A nanobody against an F5/8 type C domain

Let us begin with a tryptophan that follows a pair of prolines in a surface loop. It belongs to our target, an F5/8 type C domain-containing protein from Pirellulaceae, and the binder facing it was a nanobody. All the structures and binding effects here were computed, and none should be taken as a laboratory result.

The target sequence: MRTHALTLAAVILCSTTAMLAADDEAKPLPDNSNGLIKEFPGKLKFTCSSYWPTWGPEKAFDGNPVKSWFTARKDAAAFGTKPWVAVEFPQDVTVRRVTILANREPPWQIGYTILVGRLELLDAKGEVLFHRDDEVGGERMDMEVRPRKPIAGVRTVRFTSHKDEGDQNPYEDVAIGEMMVE

The starting nanobody, numbered sequentially: QVQLVESGGGLAQAGGSLRLSCAASGRILSDFPFAWFRQPPGKEREFVAAGYWKSSRFYYADSVKGRFTISRDNAKNTVYLQMNSLKPEDTAVYYCAAFERPEDPDRPDLSYWGQGTQVTVSS

Backbone model:
Amino acid sequence: MRTHALTLAAVILCSTTAMLAADDEAKPLPDNSNGLIKEFPGKLKFTCSSYWPTWGPEKAFDGNPVKSWFTARKDAAAFGTKPWVAVEFPQDVTVRRVTILANREPPWQIGYTILVGRLELLDAKGEVLFHRDDEVGGERMDMEVRPRKPIAGVRTVRFTSHKDEGDQNPYEDVAIGEMMVE
Amino acid sequence: QVQLVESGGGLAQAGGSLRLSCAASGRILSDFPFAWFRQPPGKEREFVAAGYWKSSRFYYADSVKGRFTISRDNAKNTVYLQMNSLKPEDTAVYYCAAFERPEDPDRPDLSYWGQGTQVTVSS
Repeated sequence: MRTHALTLAAVILCSTTAMLAADDEAKPLPDNSNGLIKEFPGKLKFTCSSYWPTWGPEKAFDGNPVKSWFTARKDAAAFGTKPWVAVEFPQDVTVRRVTILANREPPWQIGYTILVGRLELLDAKGEVLFHRDDEVGGERMDMEVRPRKPIAGVRTVRFTSHKDEGDQNPYEDVAIGEMMVE
Repeated sequence: QVQLVESGGGLAQAGGSLRLSCAASGRILSDFPFAWFRQPPGKEREFVAAGYWKSSRFYYADSVKGRFTISRDNAKNTVYLQMNSLKPEDTAVYYCAAFERPEDPDRPDLSYWGQGTQVTVSS
């Protein structure tokens, strides 16, 4: 049975049974790795449109760019959906920078790239305080967003794929490696 | 069922070359990603290179880019790793692996690994 449920929201309170494999292929985190994610251990809510089993949304926020969030099959802009991943903070925060690291998880490095996406900063009521649409080129992409002024009152940071390579891999999904919020 | 067998390892001098083979048997791996990994002595296993059986796109770890090249022979269901300009730090057990992700959420991801082939590069 070909069953693909494109869920608009899955709420996951990530409880990792830690597989503390040393990742000998891991790249260093960018210099801004001391972001807001680390300020609220155990208190963040990670959500997404869909995920492939064992590659849930928490993987985009775990500080390891070679462990990615992957969508479910056909949850990709290439198939007419809008895949997304988000973090909700337990309180309002001020955001100065968001960095999206493209998927680089071995062996899945080829054909899972988000090419164009939208970053949204949302308040506690779900209203958009700031957004940035950006084109990112190339086979492996990283996206950096710096608002001209820090954005106060942020409760949720959400990233959505608008154009991707989901039709260029055998699993018809897409991924990002890490979202860092400062 | 997929079985992977690596061969072609051995001793090489620094600056030399070796060619590893990964022969697949059982299922045809045309739609599965494959990868080469290696485990240096006393270190964790690390990624070397990846691609699909039918793909012309390959990805290489920075440490081997420009020195190692993947090729394949689809008639023999075999993938090769040509290793040139070998360095002592290339000393490791090299593994070929293939990866399958079932759609069924109750069936976990599957990885298939060969038993490995030793590469030793002397200075």

That tryptophan, the target's Trp108, lay against the binder's Pro33, Phe99 and Arg101. A script chose the changes, and each trial was built on and compared with the running best.

The first trial combined p.Arg57Gln, p.Arg101Thr and p.Glu103Leu, and predicted binding was far weaker. Arg57 in CDR2 had formed a salt bridge with the target's Glu165, while Arg101 and Glu103 in CDR3 had paired with its Asp173 and Arg73. The model could not place the variant reliably. Losing those charges probably hurt, though their shares could not be separated.

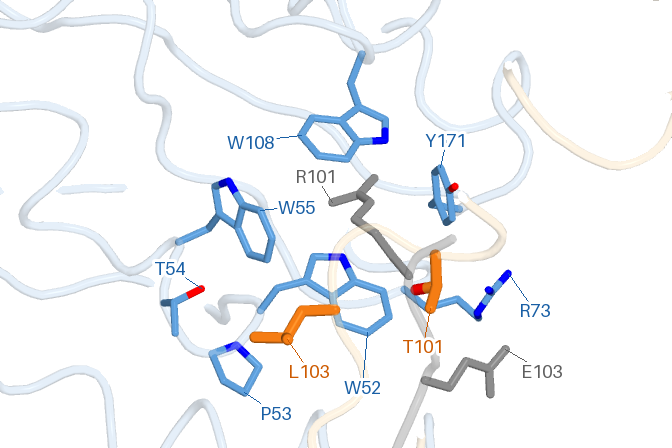
Close-up of p.Arg101Thr and p.Glu103Leu near target Trp52, Arg73 and Trp108, with old side chains gray, new ones orange and target residues blue. In every panel, a dashed line is a polar contact in that particular model; some don't hold up in repeat predictions, and the text doesn't count them.

Next came p.Tyr52Trp in CDR2, which made the design more likely to bind, by the model. The tyrosine had hydrogen-bonded to the backbone of the target's Ile110 and touched Pro170. Tryptophan gave up that bond but spread across Gln168, Asn169 and Pro170, so broader contact seemed to compensate. This became the running best.

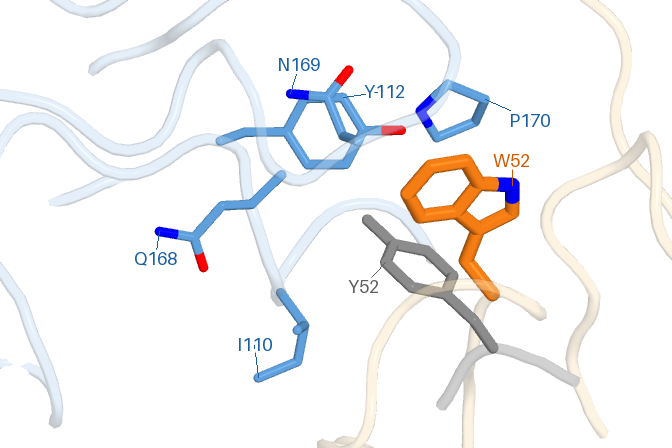
The p.Tyr52Trp change beside target Ile110, Gln168, Asn169 and Pro170.

With p.Phe58Leu, p.Tyr59Phe and p.Glu100Pro, predicted binding became much weaker, and no dependable pose emerged. Tyr59 in CDR2 had rested on the target's Gln109 and Ile110, whereas Phe58 only grazed Ile110 and Glu100 only grazed Tyr171. Proline may have strained CDR3, but no change was tested alone.

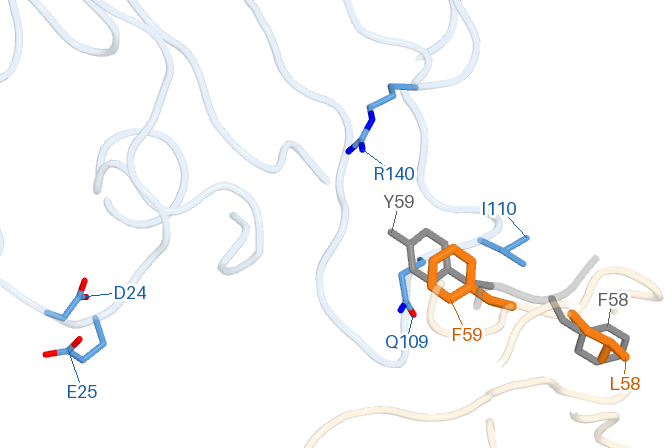
The p.Tyr59Phe and p.Phe58Leu changes with target Gln109, Ile110 and Arg140.

The fourth trial, p.Arg107Glu in CDR3, gave weaker predicted binding. Neither residue kept a lasting contact with the target, yet the pose moved: the binder's Arg101 reached Phe70, while its Glu103 lost its packing against the target's Trp52 and Arg73. Reversing a charge in this acidic loop may have acted indirectly.

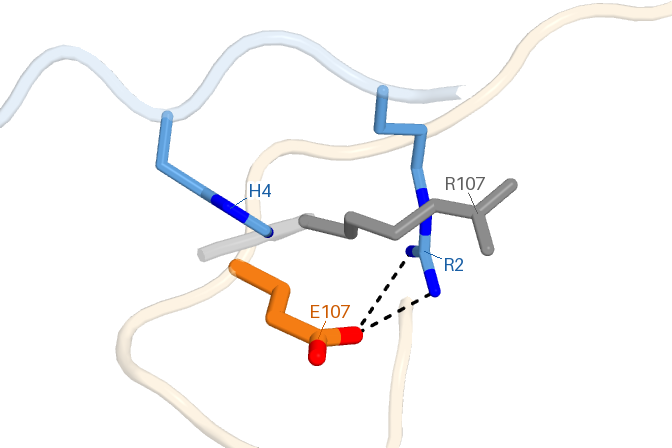
The p.Arg107Glu change with target Arg2 and His4, the old binder laid onto the new pose.

After p.Arg101Lys, predicted binding was about the same. Like arginine, lysine lay among the target's Trp52, Trp55, Trp108 and Tyr171, paired with Asp173 and kept a backbone hydrogen bond to Tyr171. A long, positive side chain plausibly suits such an aromatic pocket with an acid beside it. The running best retained arginine.

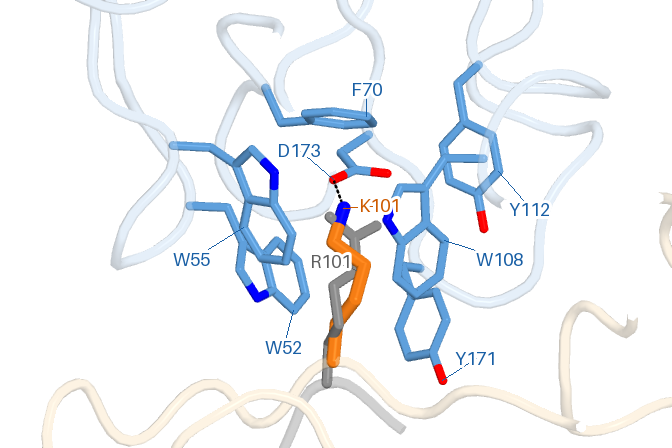
The p.Arg101Lys change among target Trp52, Trp55, Trp108, Tyr171 and Asp173.

The sixth trial brought p.Ser55Gly, p.Tyr59Leu and p.Arg101Leu, leaving the design far less likely to bind, by the model, and without a trustworthy pose. Ser55 in CDR2 had only brushed the target's Ile110. The likelier costs were losing the ring of Tyr59 and the charge of Arg101, since leucine cannot pair with Asp173.

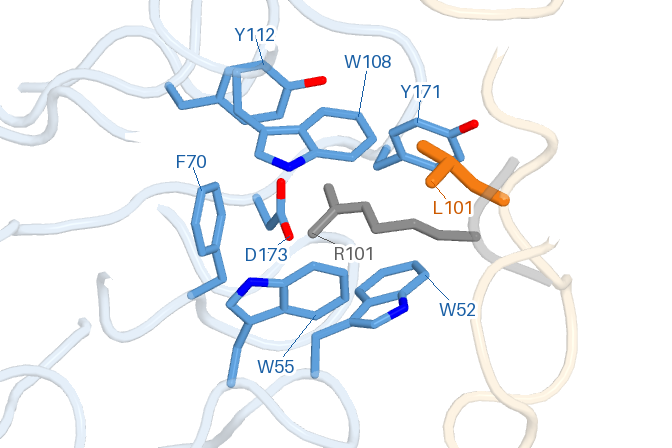
The p.Arg101Leu change near target Trp108 and Asp173, the variant laid onto the earlier design's pose.

Then came p.Phe58Pro, p.Phe99Tyr and p.Arg101His, and predicted binding was far weaker, with no settled placement. Phe99 in CDR3 had covered the target's Pro107 and Trp108. Histidine is shorter than arginine and mostly neutral, and proline can disrupt a strand, so several causes were possible.

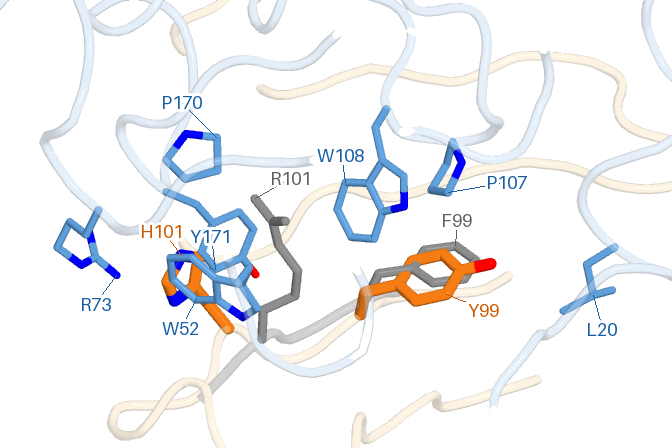
The p.Arg101His and p.Phe99Tyr changes near target Pro107, Trp108 and Tyr171, the variant laid onto the earlier design's pose.

The eighth trial joined p.Asp31Glu, p.Trp52Gln and p.Phe99Ile, and predicted binding was stronger. Position 31 in CDR1 made no stable contact either way. Gln52 hydrogen-bonded to the backbones of the target's Ile110 and Gln168 while still touching Asn169 and Pro170; a flexible amide is well suited to exposed backbone. Ile99 stayed on Pro107 and Trp108 but lacked the backbone bond that Phe99 had made to Tyr171.

As the pose adjusted, the binder's Trp53 reached Pro170 and its Lys54 reached Gln168 and Asn169, while its Asp109 left the target's Trp55. The changes shared the credit, and all were carried forward.

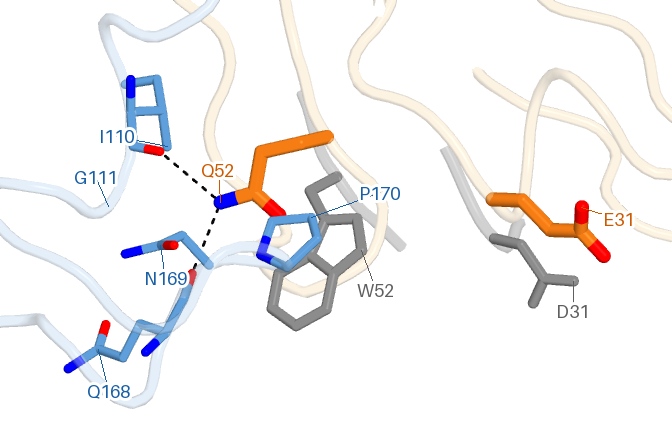
The p.Trp52Gln and p.Asp31Glu changes with target Ile110, Gln168, Asn169 and Pro170.

With p.Phe58Tyr and p.Ile99Met, the design was more likely to bind, by the model. Tyr58 skimmed the target's Ile110 as phenylalanine had, and Met99 took over the contact with Pro107 and Trp108. The binder resettled, bringing its Ala35 against Pro107. Unbranched methionine may have allowed a closer fit, though it was not tested alone. Both changes entered the running best.

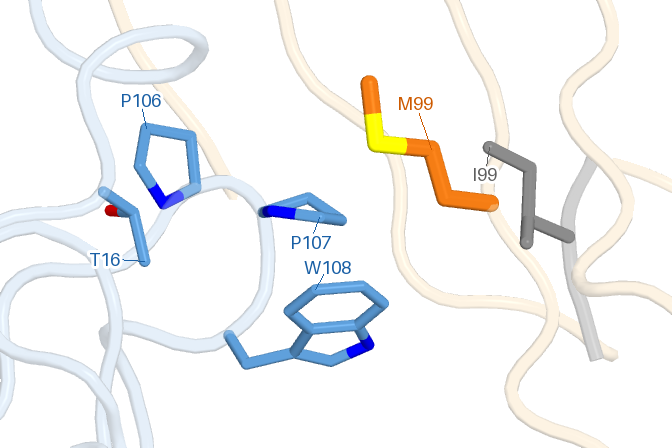
The p.Ile99Met change beside target Pro106, Pro107 and Trp108.

The tenth trial was p.Gln52Trp, and predicted binding was much weaker. Tryptophan still touched the target's Asn169 and Pro170 but lost glutamine's hydrogen bonds to the Ile110 and Gln168 backbones. The binder's Pro33 and Ala35 also left Pro107, and its Trp53 left Pro170. Recall that tryptophan had beaten tyrosine here despite losing a hydrogen bond. Its value apparently depended on the alternative and on the surrounding pose.

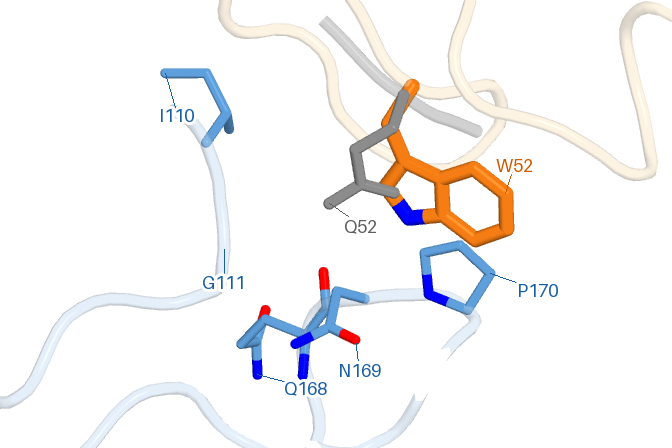
The p.Gln52Trp change beside target Ile110, Gln168, Asn169 and Pro170.

Following p.Glu103Pro, the design was far less likely to bind, by the model. Glutamate had leaned on the target's Trp52 and formed a salt bridge with Arg73, whereas proline hardly reached Trp52. The pose moved, pulling the binder's Pro33 and Ala35 off Pro107. Either the missing charge or a stiffer loop could have been responsible.

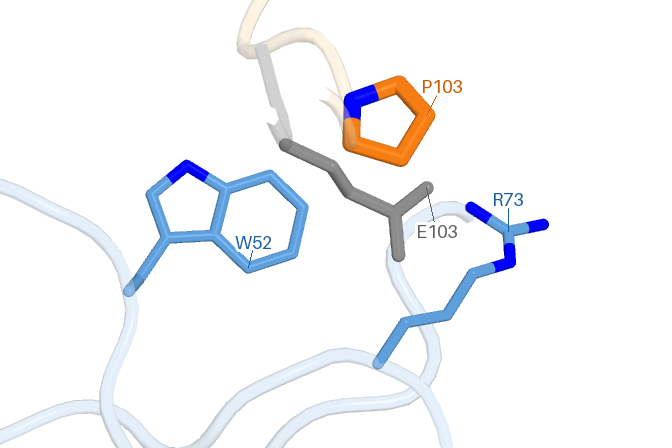
The p.Glu103Pro change with target Trp52 and Arg73, the old binder laid onto the new pose.

In CDR1, p.Pro33Asp made predicted binding far weaker. Proline had nestled among the target's Pro107, Trp108, Pro170 and Tyr171, and aspartate offered only a hydrogen bond to Trp108. The binder shifted, its Ala35 leaving Pro107 and its Gln52 losing the bond to Gln168. A charge among those rings was probably costly to bury.

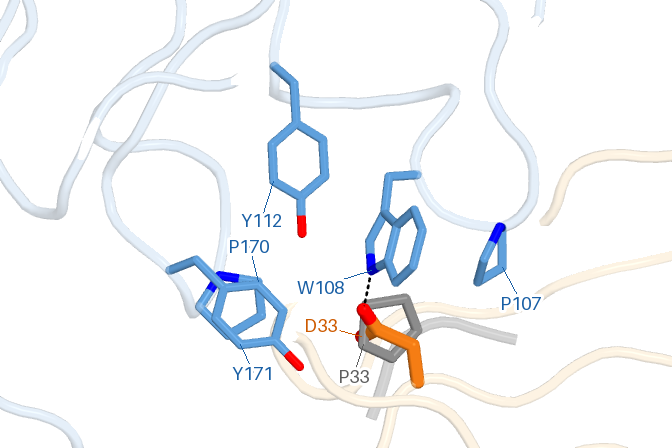
The p.Pro33Asp change among target Pro107, Trp108, Pro170 and Tyr171.

The thirteenth trial combined p.Arg57Tyr, p.Tyr59Asn and p.Arg101Ser; predicted binding was much weaker and the pose uncertain. By now Arg57 had been pairing with the target's Glu139 and Glu165, and Tyr59 hydrogen-bonding to Arg140. Serine could hardly fill the aromatic pocket or reach Asp173. Any of these losses might have mattered.

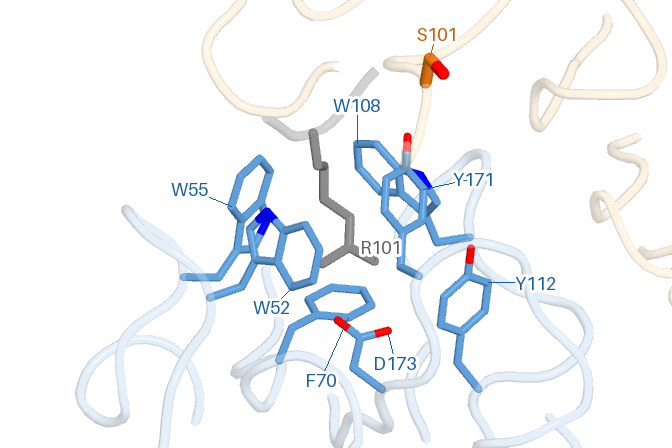
The p.Arg101Ser change near target Trp55, Trp108 and Asp173, the variant laid onto the earlier design's pose.

With p.Glu100His in CDR3, predicted binding was essentially unchanged. Histidine pressed against the target's Tyr171 and hydrogen-bonded to it, where glutamate had scarcely made contact. The contacts did not explain why this brought no gain, and glutamate stayed.

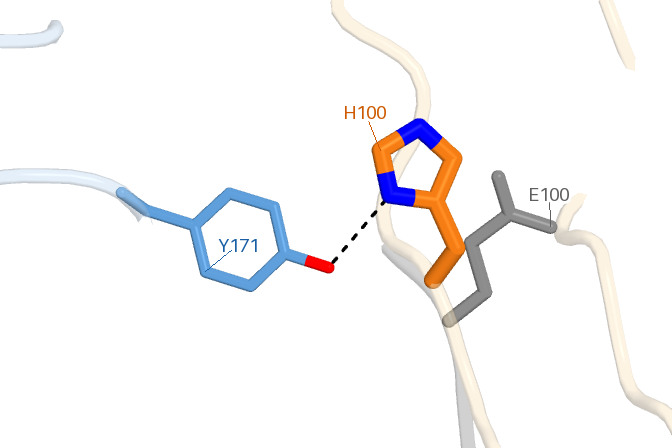
The p.Glu100His change beside target Tyr171.

The fifteenth trial made p.Gln52Trp, p.Arg101Lys and p.Pro108Gly, and the design was far less likely to bind, by the model. Position 52 again lost its hydrogen bonds. Lys101 kept most of arginine's contacts except the target's Phe70, and position 108 in CDR3 stayed clear of the target. The binder's Phe47 reached Pro107, but its Pro33 left Pro107 and Trp108, and its Ala35 left Pro107. Tryptophan was the leading suspect, having done similar damage alone.

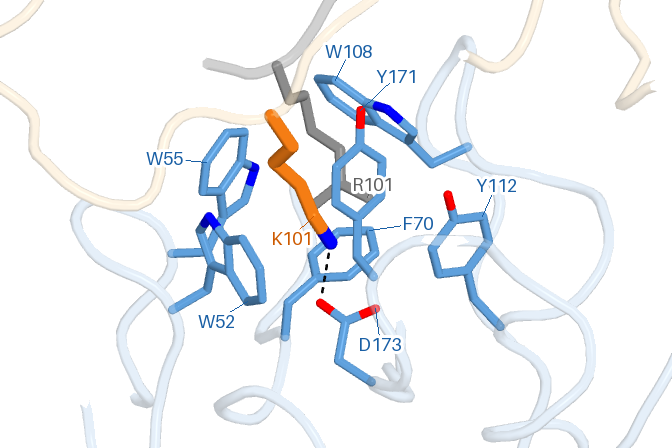
The p.Arg101Lys change among target Trp52, Trp55, Phe70, Trp108 and Asp173.

The best design overall came from the ninth trial and differed from the start by p.Asp31Glu, p.Tyr52Gln, p.Phe58Tyr and p.Phe99Met. Its predicted binding was far stronger than the starting design's, though the model was only moderately confident of the interface.

Its sequence: QVQLVESGGGLAQAGGSLRLSCAASGRILSEFPFAWFRQPPGKEREFVAAGQWKSSRYYYADSVKGRFTISRDNAKNTVYLQMNSLKPEDTAVYYCAAMERPEDPDRPDLSYWGQGTQVTVSS

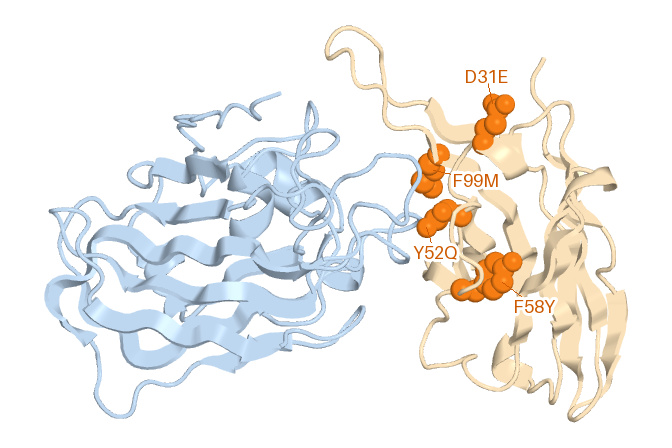
The whole final complex, with the target pale blue, the binder pale orange and side chains that differ from the start as orange spheres.

So what did this target want? The predictions favored nonpolar cover for its Pro106, Pro107 and Trp108, supplied by the binder's Pro33, Ala35, Phe37, Phe47, Ala50 and Met99. They favored a long, positive side chain at binder position 101, between the target's aromatic rings and Asp173, and glutamate at 103, facing Arg73. At binder position 52 they favored glutamine, which bridged the Ile110 and Gln168 backbones. Arg57 and Tyr59 seemed worth keeping for the target's Ile110, Glu139, Arg140 and Glu165, though they were only ever replaced alongside other changes.

The predictions argued against aspartate at binder position 33, proline at 103, glutamate at 107 and, in the final setting, tryptophan at 52. Uncharged replacements at 101 also looked risky, although none was tried alone.